Mutating an antibody Fv against a DUF952 protein

The target was a DUF952 domain-containing protein from Gammaproteobacteria, possibly a single domain of it.

Target sequence: MSYLYRVVPKKDWIEALSRGRVPRCPADSRRDRVHMNELVDVELVANLWFSVEEEPVALEVDVSGLTECLRWEARAEEPYGIWPNLYVEGIPAERVVRVLQLKKDIGNAGTGGFMLGETFNG

Starting Fv: VH: EVQLVESGGGLVQPGGSLRLSCAASGFTISDSYTHWVRQAPGKGLEWVASIDPRRGATYYADSVKGRFTISADTSKNTAYLQMNSLRAEDTAVYYCAREDIVSITRIYGLDYWGQGTLVTVSS VL: DIQMTQSPSSLSASVGDRVTITCRASQSGAVLAAWYQQKPGKAPKLLIYSFFRLQSGVPSRFSGSRSGTDFTLTISSLQPEDFATYYCQQTVYPPLTFGQGTKVEIK

In silico complex, binder last:
Amino acid sequence: MSYLYRVVPKKDWIEALSRGRVPRCPADSRRDRVHMNELVDVELVANLWFSVEEEPVALEVDVSGLTECLRWEARAEEPYGIWPNLYVEGIPAERVVRVLQLKKDIGNAGTGGFMLGETFNG
Amino acid sequence: EVQLVESGGGLVQPGGSLRLSCAASGFTISDSYTHWVRQAPGKGLEWVASIDPRRGATYYADSVKGRFTISADTSKNTAYLQMNSLRAEDTAVYYCAREDIVSITRIYGLDYWGQGTLVTVSS
Amino acid sequence: DIQMTQSPSSLSASVGDRVTITCRASQSGAVLAAWYQQKPGKAPKLLIYSFFRLQSGVPSRFSGSRSGTDFTLTISSLQPEDFATYYCQQTVYPPLTFGQGTKVEIK
Repeated sequence: MSYLYRVVPKKDWIEALSRGRVPRCPADSRRDRVHMNELVDVELVANLWFSVEEEPVALEVDVSGLTECLRWEARAEEPYGIWPNLYVEGIPAERVVRVLQLKKDIGNAGTGGFMLGETFNG
Repeated sequence: EVQLVESGGGLVQPGGSLRLSCAASGFTISDSYTHWVRQAPGKGLEWVASIDPRRGATYYADSVKGRFTISADTSKNTAYLQMNSLRAEDTAVYYCAREDIVSITRIYGLDYWGQGTLVTVSS
Repeated sequence: DIQMTQSPSSLSASVGDRVTITCRASQSGAVLAAWYQQKPGKAPKLLIYSFFRLQSGVPSRFSGSRSGTDFTLTISSLQPEDFATYYCQQTVYPPLTFGQGTKVEIK
């Protein structure tokens, strides 16, 4: 089993449940592919691009049947590293096997960021 | 215990070459990015280069592109910085540093540093 | 390239003072920062990563925050061992640039 991850606003996952496919963000539409993440990068992505109001969740996606659509690429607009891109119109909702929660660290005056792992293992 | 040990620094004339080594122990370098950061005497920190040995990605500061090459030998658990066409402005202490990428949450920071090795480029 | 403009370049403070150091990223949009402490003749030491997370073994008087492109390191009650130079670093998009440093000196 091969899993990759996609952080989305909660509303986009709710939409995917009714429409069968996760909507693309504008950047994915411009580049005609879906940017994915490894698990260890989920927290980075949440803290880079999401607000508390969006209530982001991390979708765990089974990509085991999609290897011909999967490319590992480095791009100037992406964080440094080689990142998985899935060349499909959108993630089929049926391939999402788990939805991981992201919680904001309640630090000094609410200044912390999103956290994964510690709250799910508790 | 995680340790990084730099070696290979010294005195070299302008236009010369040096190869720096960064020997790692207490972790496997293919489980991390290795970074080179330099500090000229009395100056701040300057990022120089990075390598992901797992996927082969490399990145360089504009000031060193085309002259410096970062590499890794995972069988020796060692990273390298080949420095060619050296200039006086390359004079600095060169640190290697780790970014761990296999922990539960990737750090996105340089959590372990070596002691540094001095490179002096002068006539 | 994203530049990190760190301020102040130096400050004088007394033990027990609250100290605040800022870094501004030159690019609007998504960036993260790390903070380092460096004492003379020593390698830098990671304090804060991902703008808010405290590195293991770092005292809780250190904290980090972000507001837009402004990153802040705070020392809530300065201790004698905290007199050092502090650097921020942008850690997302190469070049992974450092701020120019802030020297914290005893008043």

The site spanned a helical stretch from V40 to W49, a loop around Y80, and the strand residues W72, D105 and G112 to M115. Binder residues are marked HC (heavy chain) or LC (light chain), unmarked residues are the target's, and numbering is sequential along each chain. Every structure and binding effect here was computed, not measured.

Round 1. LC F52Y + LC V92W + LC Y93K ranked far worse than the start. LC F52 (CDR-L2) had rested on D105, G112, G113 and M115. In CDR-L3, LC V92 had touched L48 and P79 and made a backbone hydrogen bond with Y80, while LC Y93 lay against E78 and P79. The variant could not be placed reliably, leaving the responsible mutation unknown.

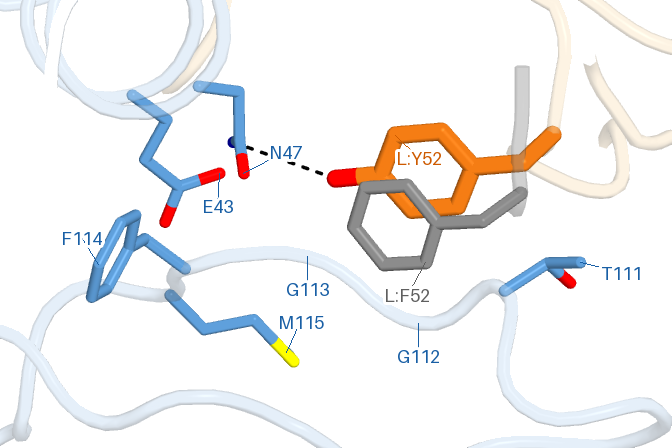
LC F52Y near G112, G113 and M115, with the old side chain gray, the new one orange and target residues blue. In every panel, a dashed line is a polar contact in that particular model; the description keeps to bonds found in a majority of the models.

Round 2. HC T105I + HC R106A + LC L96I gave a much poorer predicted binder. In CDR-H3, HC T105 had touched E43, and HC R106 had made a salt bridge to D41 and a backbone hydrogen bond with V40. LC L96 had contacted Y80. No dependable model emerged; removing a positive charge from this acidic patch was a plausible cause, but was not isolated.

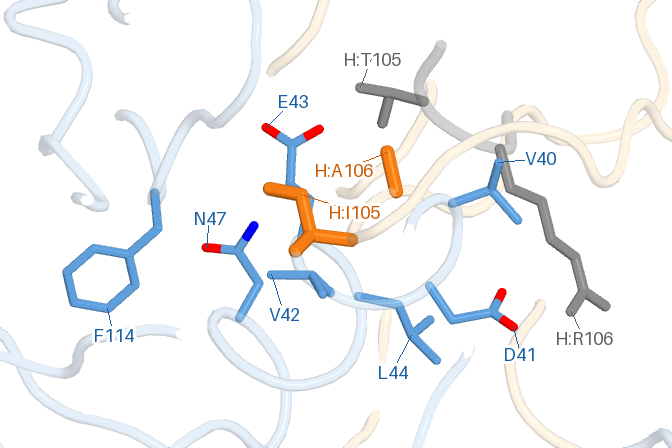
HC R106A + HC T105I overlaid on the earlier pose, beside V40, D41 and E43.

Round 3. HC R55D + LC L32Y + LC S50R was predicted to destabilize the complex greatly. HC R55 (CDR-H2) had paired with E38 and leaned on W72 and I82. LC L32 (CDR-L1) had met L44, N47 and L48, and LC S50 had only grazed N47. The binding geometry became uncertain. Aspartate might have repelled E38, or the larger LC side chains might have crowded the helix.

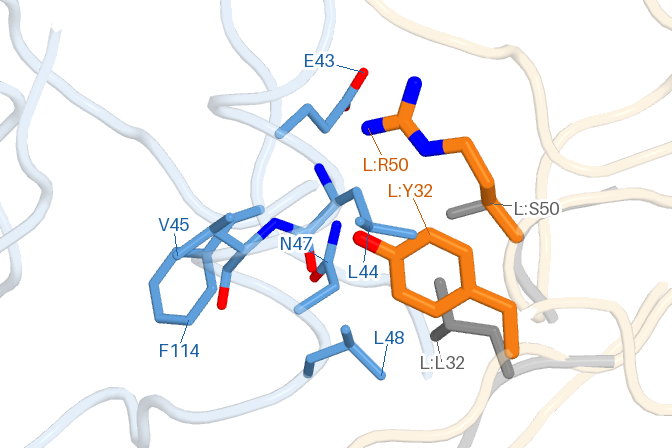
LC L32Y + LC S50R overlaid on the earlier pose, near L44, N47 and L48.

Round 4. With HC Y59H + HC I104P + LC L32F, predicted affinity decreased sharply. HC Y59 (CDR-H2) had lain against Y80 and hydrogen-bonded to the G81 backbone, while HC I104 had brushed V40. The variant had no trustworthy pose. As in round 3, a ring replaced LC L32, but its effect could not be separated from the others.

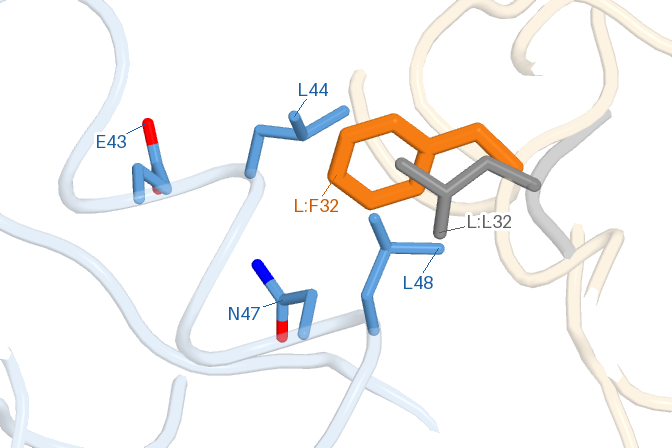
LC L32F overlaid on the earlier pose, facing L44, N47 and L48.

Round 5. LC F52H came out behind in the prediction. Histidine kept all of phenylalanine's neighbors and added hydrogen bonds to D105 and the G113 backbone, while HC E99 stopped packing against Y80. These contacts did not clearly explain the decline.

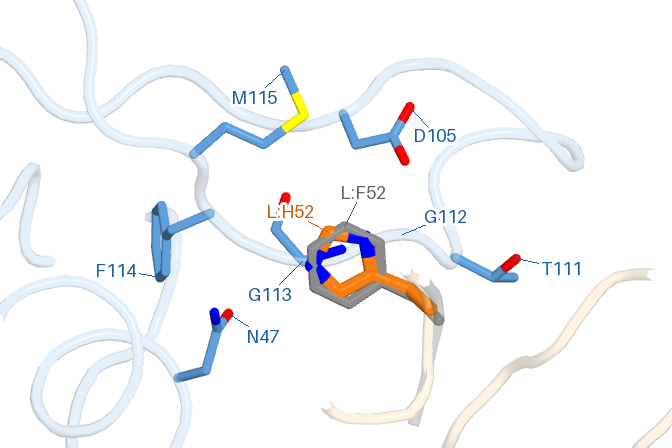
LC F52H among D105, G112, G113 and M115.

Round 6. HC Y33M + HC R54G + LC Y93W ranked about level with the running best, still the start, and was not kept. HC M33 (CDR-H1) touched Y80 as tyrosine had. LC W93 added W49 and E77 to its contacts with E78 and P79. However, glycine gave up the HC R54 salt bridge to E38, and LC A30 lost L48. Gains and losses may have cancelled.

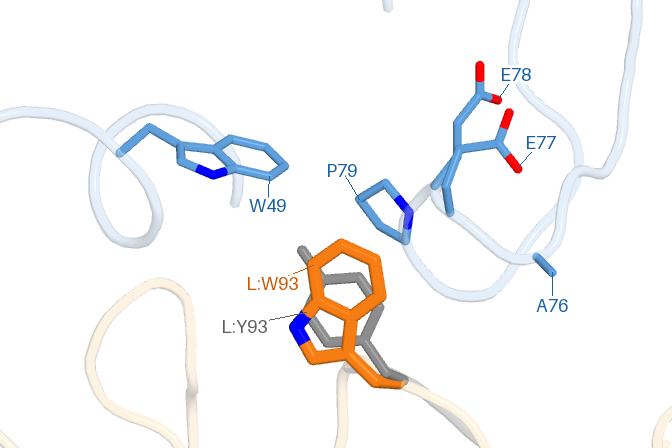
LC Y93W alongside W49, E77, E78 and P79.

Round 7. LC A30P + LC P94S + LC L96R ranked better and became the running best. LC P30 kept alanine's contacts with L48 and W49, perhaps while stiffening CDR-L1. LC R96 met Y80 as leucine had, LC S94 touched it more lightly than proline, and HC E99 lost its packing there. The contacts showed no obvious gain, and no single mutation could be credited.

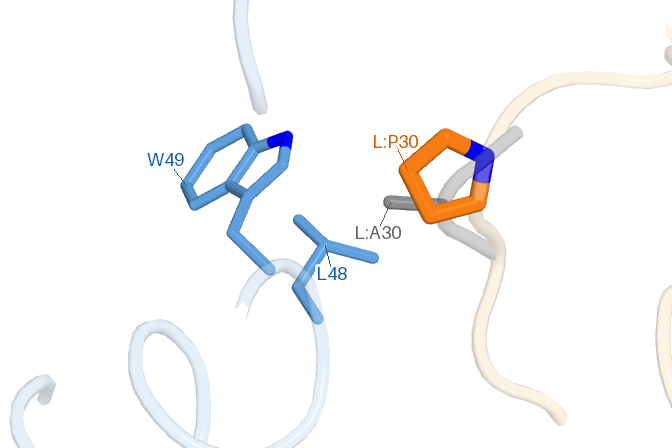
LC A30P next to L48 and W49.

Round 8. LC G29V increased predicted affinity and was carried forward. Neither glycine nor valine held a lasting contact with the target. Since valine allows fewer backbone conformations, it may have steadied CDR-L1 next to LC P30.

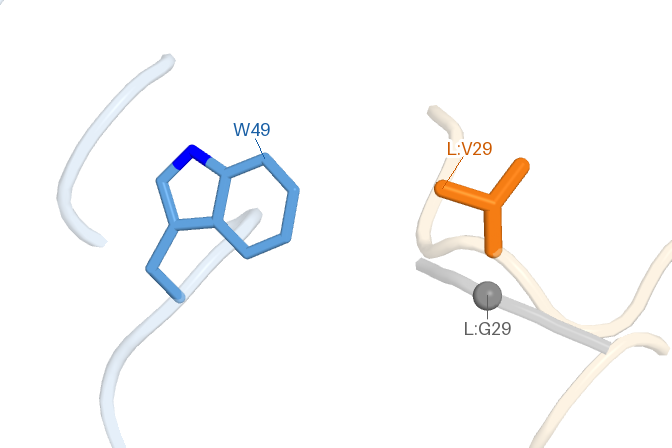
LC G29V with W49 nearby.

Round 9. LC Y93V was a poorer predicted binder than the running best. Tyrosine had covered E78 and P79, whereas valine reached only E78. Aromatic rings pack well against proline, and tryptophan had kept that contact in round 6, so valine was probably too short.

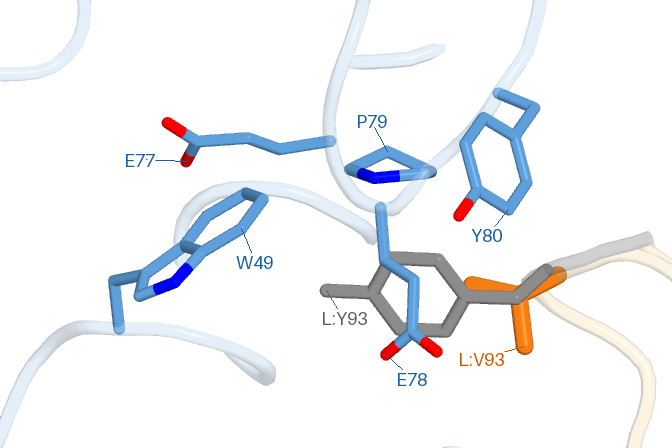
LC Y93V beside E78, P79 and Y80.

Round 10. LC T91V left the prediction essentially unchanged and was not retained. This CDR-L3 position made no persistent target contact with either residue, consistent with a hydroxyl-to-methyl swap mattering little.

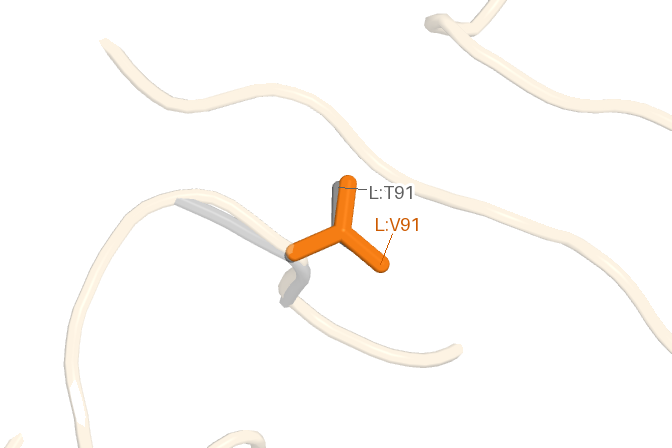
LC T91V, with no target residue close enough to draw.

Round 11. HC R55L + HC V102W + LC R53I fell far behind in the prediction. HC L55 kept I82 but lost W72 and the salt bridge to E38. LC I53 (CDR-L2) lost both arginine's salt bridge to E43 and its contact with M115. HC W102 lacked even valine's light touch on V40. Stripping two charge pairs from an acidic surface was the likeliest explanation.

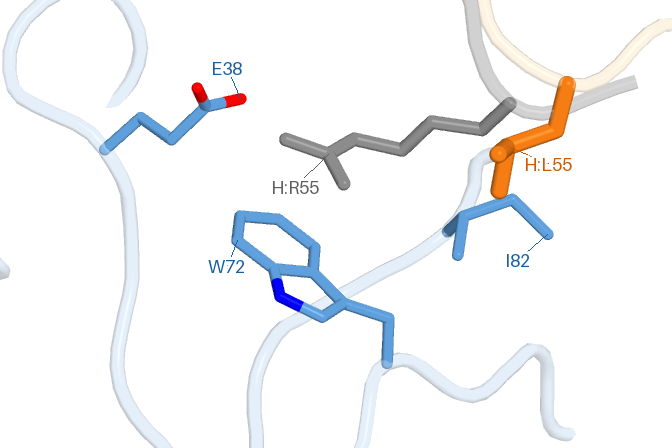
HC R55L near E38, W72 and I82.

Round 12. LC F52P ranked much worse. Proline touched only T111, abandoning D105, G112, G113 and M115. Neighboring LC F51 traded G112 for E43, and framework residue LC R66 lost its hydrogen bond to the N47 backbone. Proline probably both removed a flat packing surface and reshaped CDR-L2.

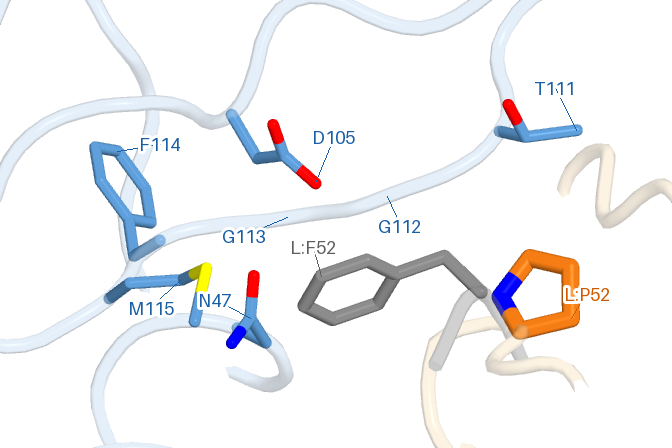
LC F52P near T111, G112, G113 and M115.

Round 13. For HC Y33F + LC F51K + LC F52W, predicted affinity dropped steeply. HC F33 still met Y80. LC F51 had covered N47, G112 and G113, but lysine only skimmed N47, and LC W52 lost M115. HC I101 gained V40 and HC I104 gained L116, while HC R106 lost its packing against V40 and LC R66 its bond to N47. The poorer CDR-L2 fit may have outweighed the gains.

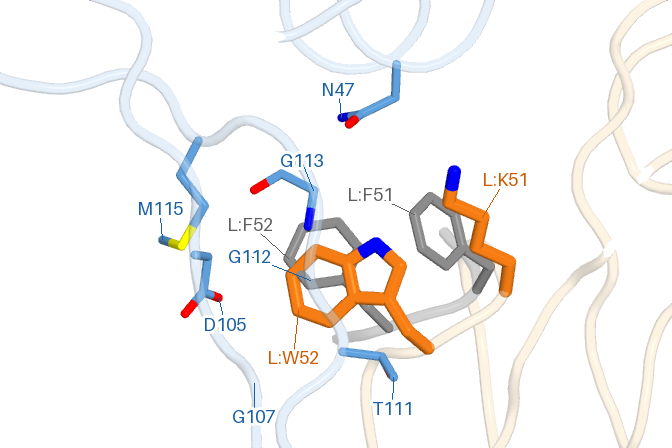
LC F52W + LC F51K around N47, D105, G112 and G113.

Round 14. HC H35F + LC L32Y + LC F52K was predicted to destabilize the complex severely. HC H35 had been in marginal contact with Y80, LC L32 had sat on L44 and L48, and LC F52 on the patch around G113. No reliable complex was modelled. This had now happened with every aromatic at LC 32, though always alongside other mutations.

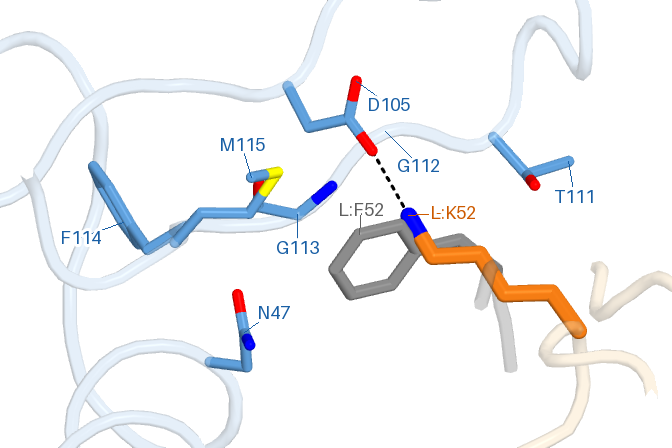
LC F52K near D105, G112, G113 and M115.

Round 15. LC F51R made a far poorer predicted binder. This change alone left the model without a credible pose. Glycines expose flat backbone, so G112 and G113 probably suited phenylalanine's ring better than a flexible, charged chain, in line with lysine's lost contacts in round 13.

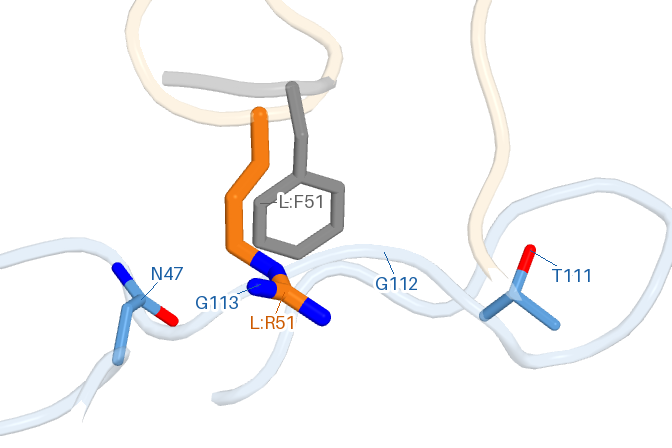
LC F51R overlaid on the earlier pose, by N47, G112 and G113.

Round 16. HC Y108K ranked worse. Lysine kept the contact with L44 but lost tyrosine's hydrogen bond to D41 and formed no salt bridge in its place. The backbone bond between HC R106 and V40 also disappeared, suggesting that tyrosine helped position CDR-H3.

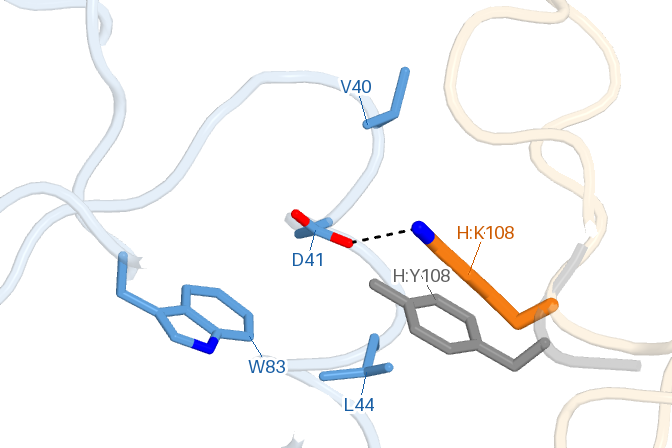
HC Y108K beside V40, D41 and L44.

Round 17. HC P53V + HC V102G + LC F52H came out ahead in the prediction and became the running best. HC 53 (CDR-H2) stayed off the target, and HC G102 grazed V40 as valine had. LC H52 kept phenylalanine's contacts, hydrogen-bonded to D105 and the G113 backbone, and bonded to N108 through its own backbone. Because LC F52H alone had ranked worse in round 5, the gain may have depended on the HC mutations or on those kept in between.

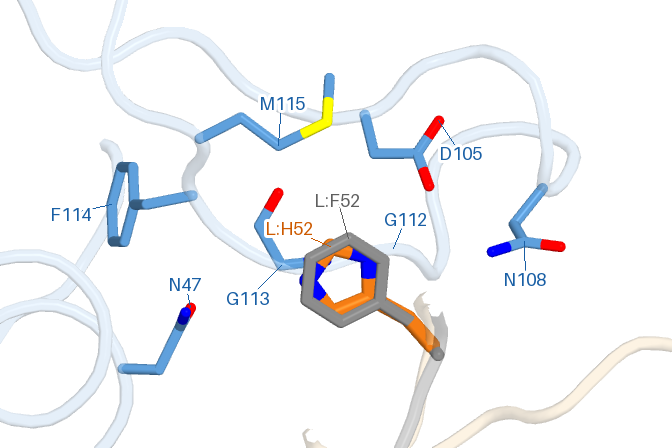
LC F52H among D105, N108, G113 and M115.

The overall best carried HC P53V + HC V102G and LC G29V + LC A30P + LC F52H + LC P94S + LC L96R. It was a far better predicted binder than the start, with a confidently modelled interface.

Final Fv: VH: EVQLVESGGGLVQPGGSLRLSCAASGFTISDSYTHWVRQAPGKGLEWVASIDVRRGATYYADSVKGRFTISADTSKNTAYLQMNSLRAEDTAVYYCAREDIGSITRIYGLDYWGQGTLVTVSS VL: DIQMTQSPSSLSASVGDRVTITCRASQSVPVLAAWYQQKPGKAPKLLIYSFHRLQSGVPSRFSGSRSGTDFTLTISSLQPEDFATYYCQQTVYSPRTFGQGTKVEIK

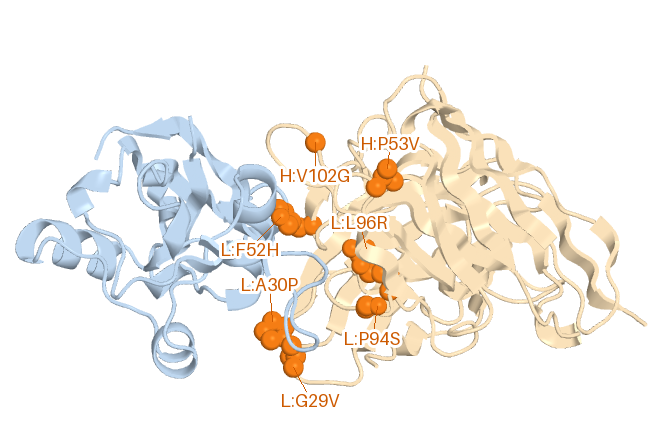
The final complex, with the target pale blue, the binder pale orange and side chains that differ from the start as orange spheres.

The predictions favored flat rings over G112 and G113: phenylalanine at LC 51, and phenylalanine or, depending on context, histidine at LC 52. They also favored a large aromatic at LC 93 against P79, and tyrosine at HC 108 spanning D41 and L44. The best model held E38, D41 and E43 with arginines at HC 55, HC 106 and LC 53, and surrounded Y80 with HC Y33, HC Y59 and CDR-L3. Compact hydrophobic residues, LC P30 and LC L32, covered L44, L48 and W49, and valine outranked glycine at nearby LC 29.

Single mutations argued against arginine at LC 51, proline at LC 52, valine at LC 93 and lysine at HC 108. Less certainly, since the evidence came from combinations, the predictions disfavored aromatics at LC 32 and the removal of those three arginines.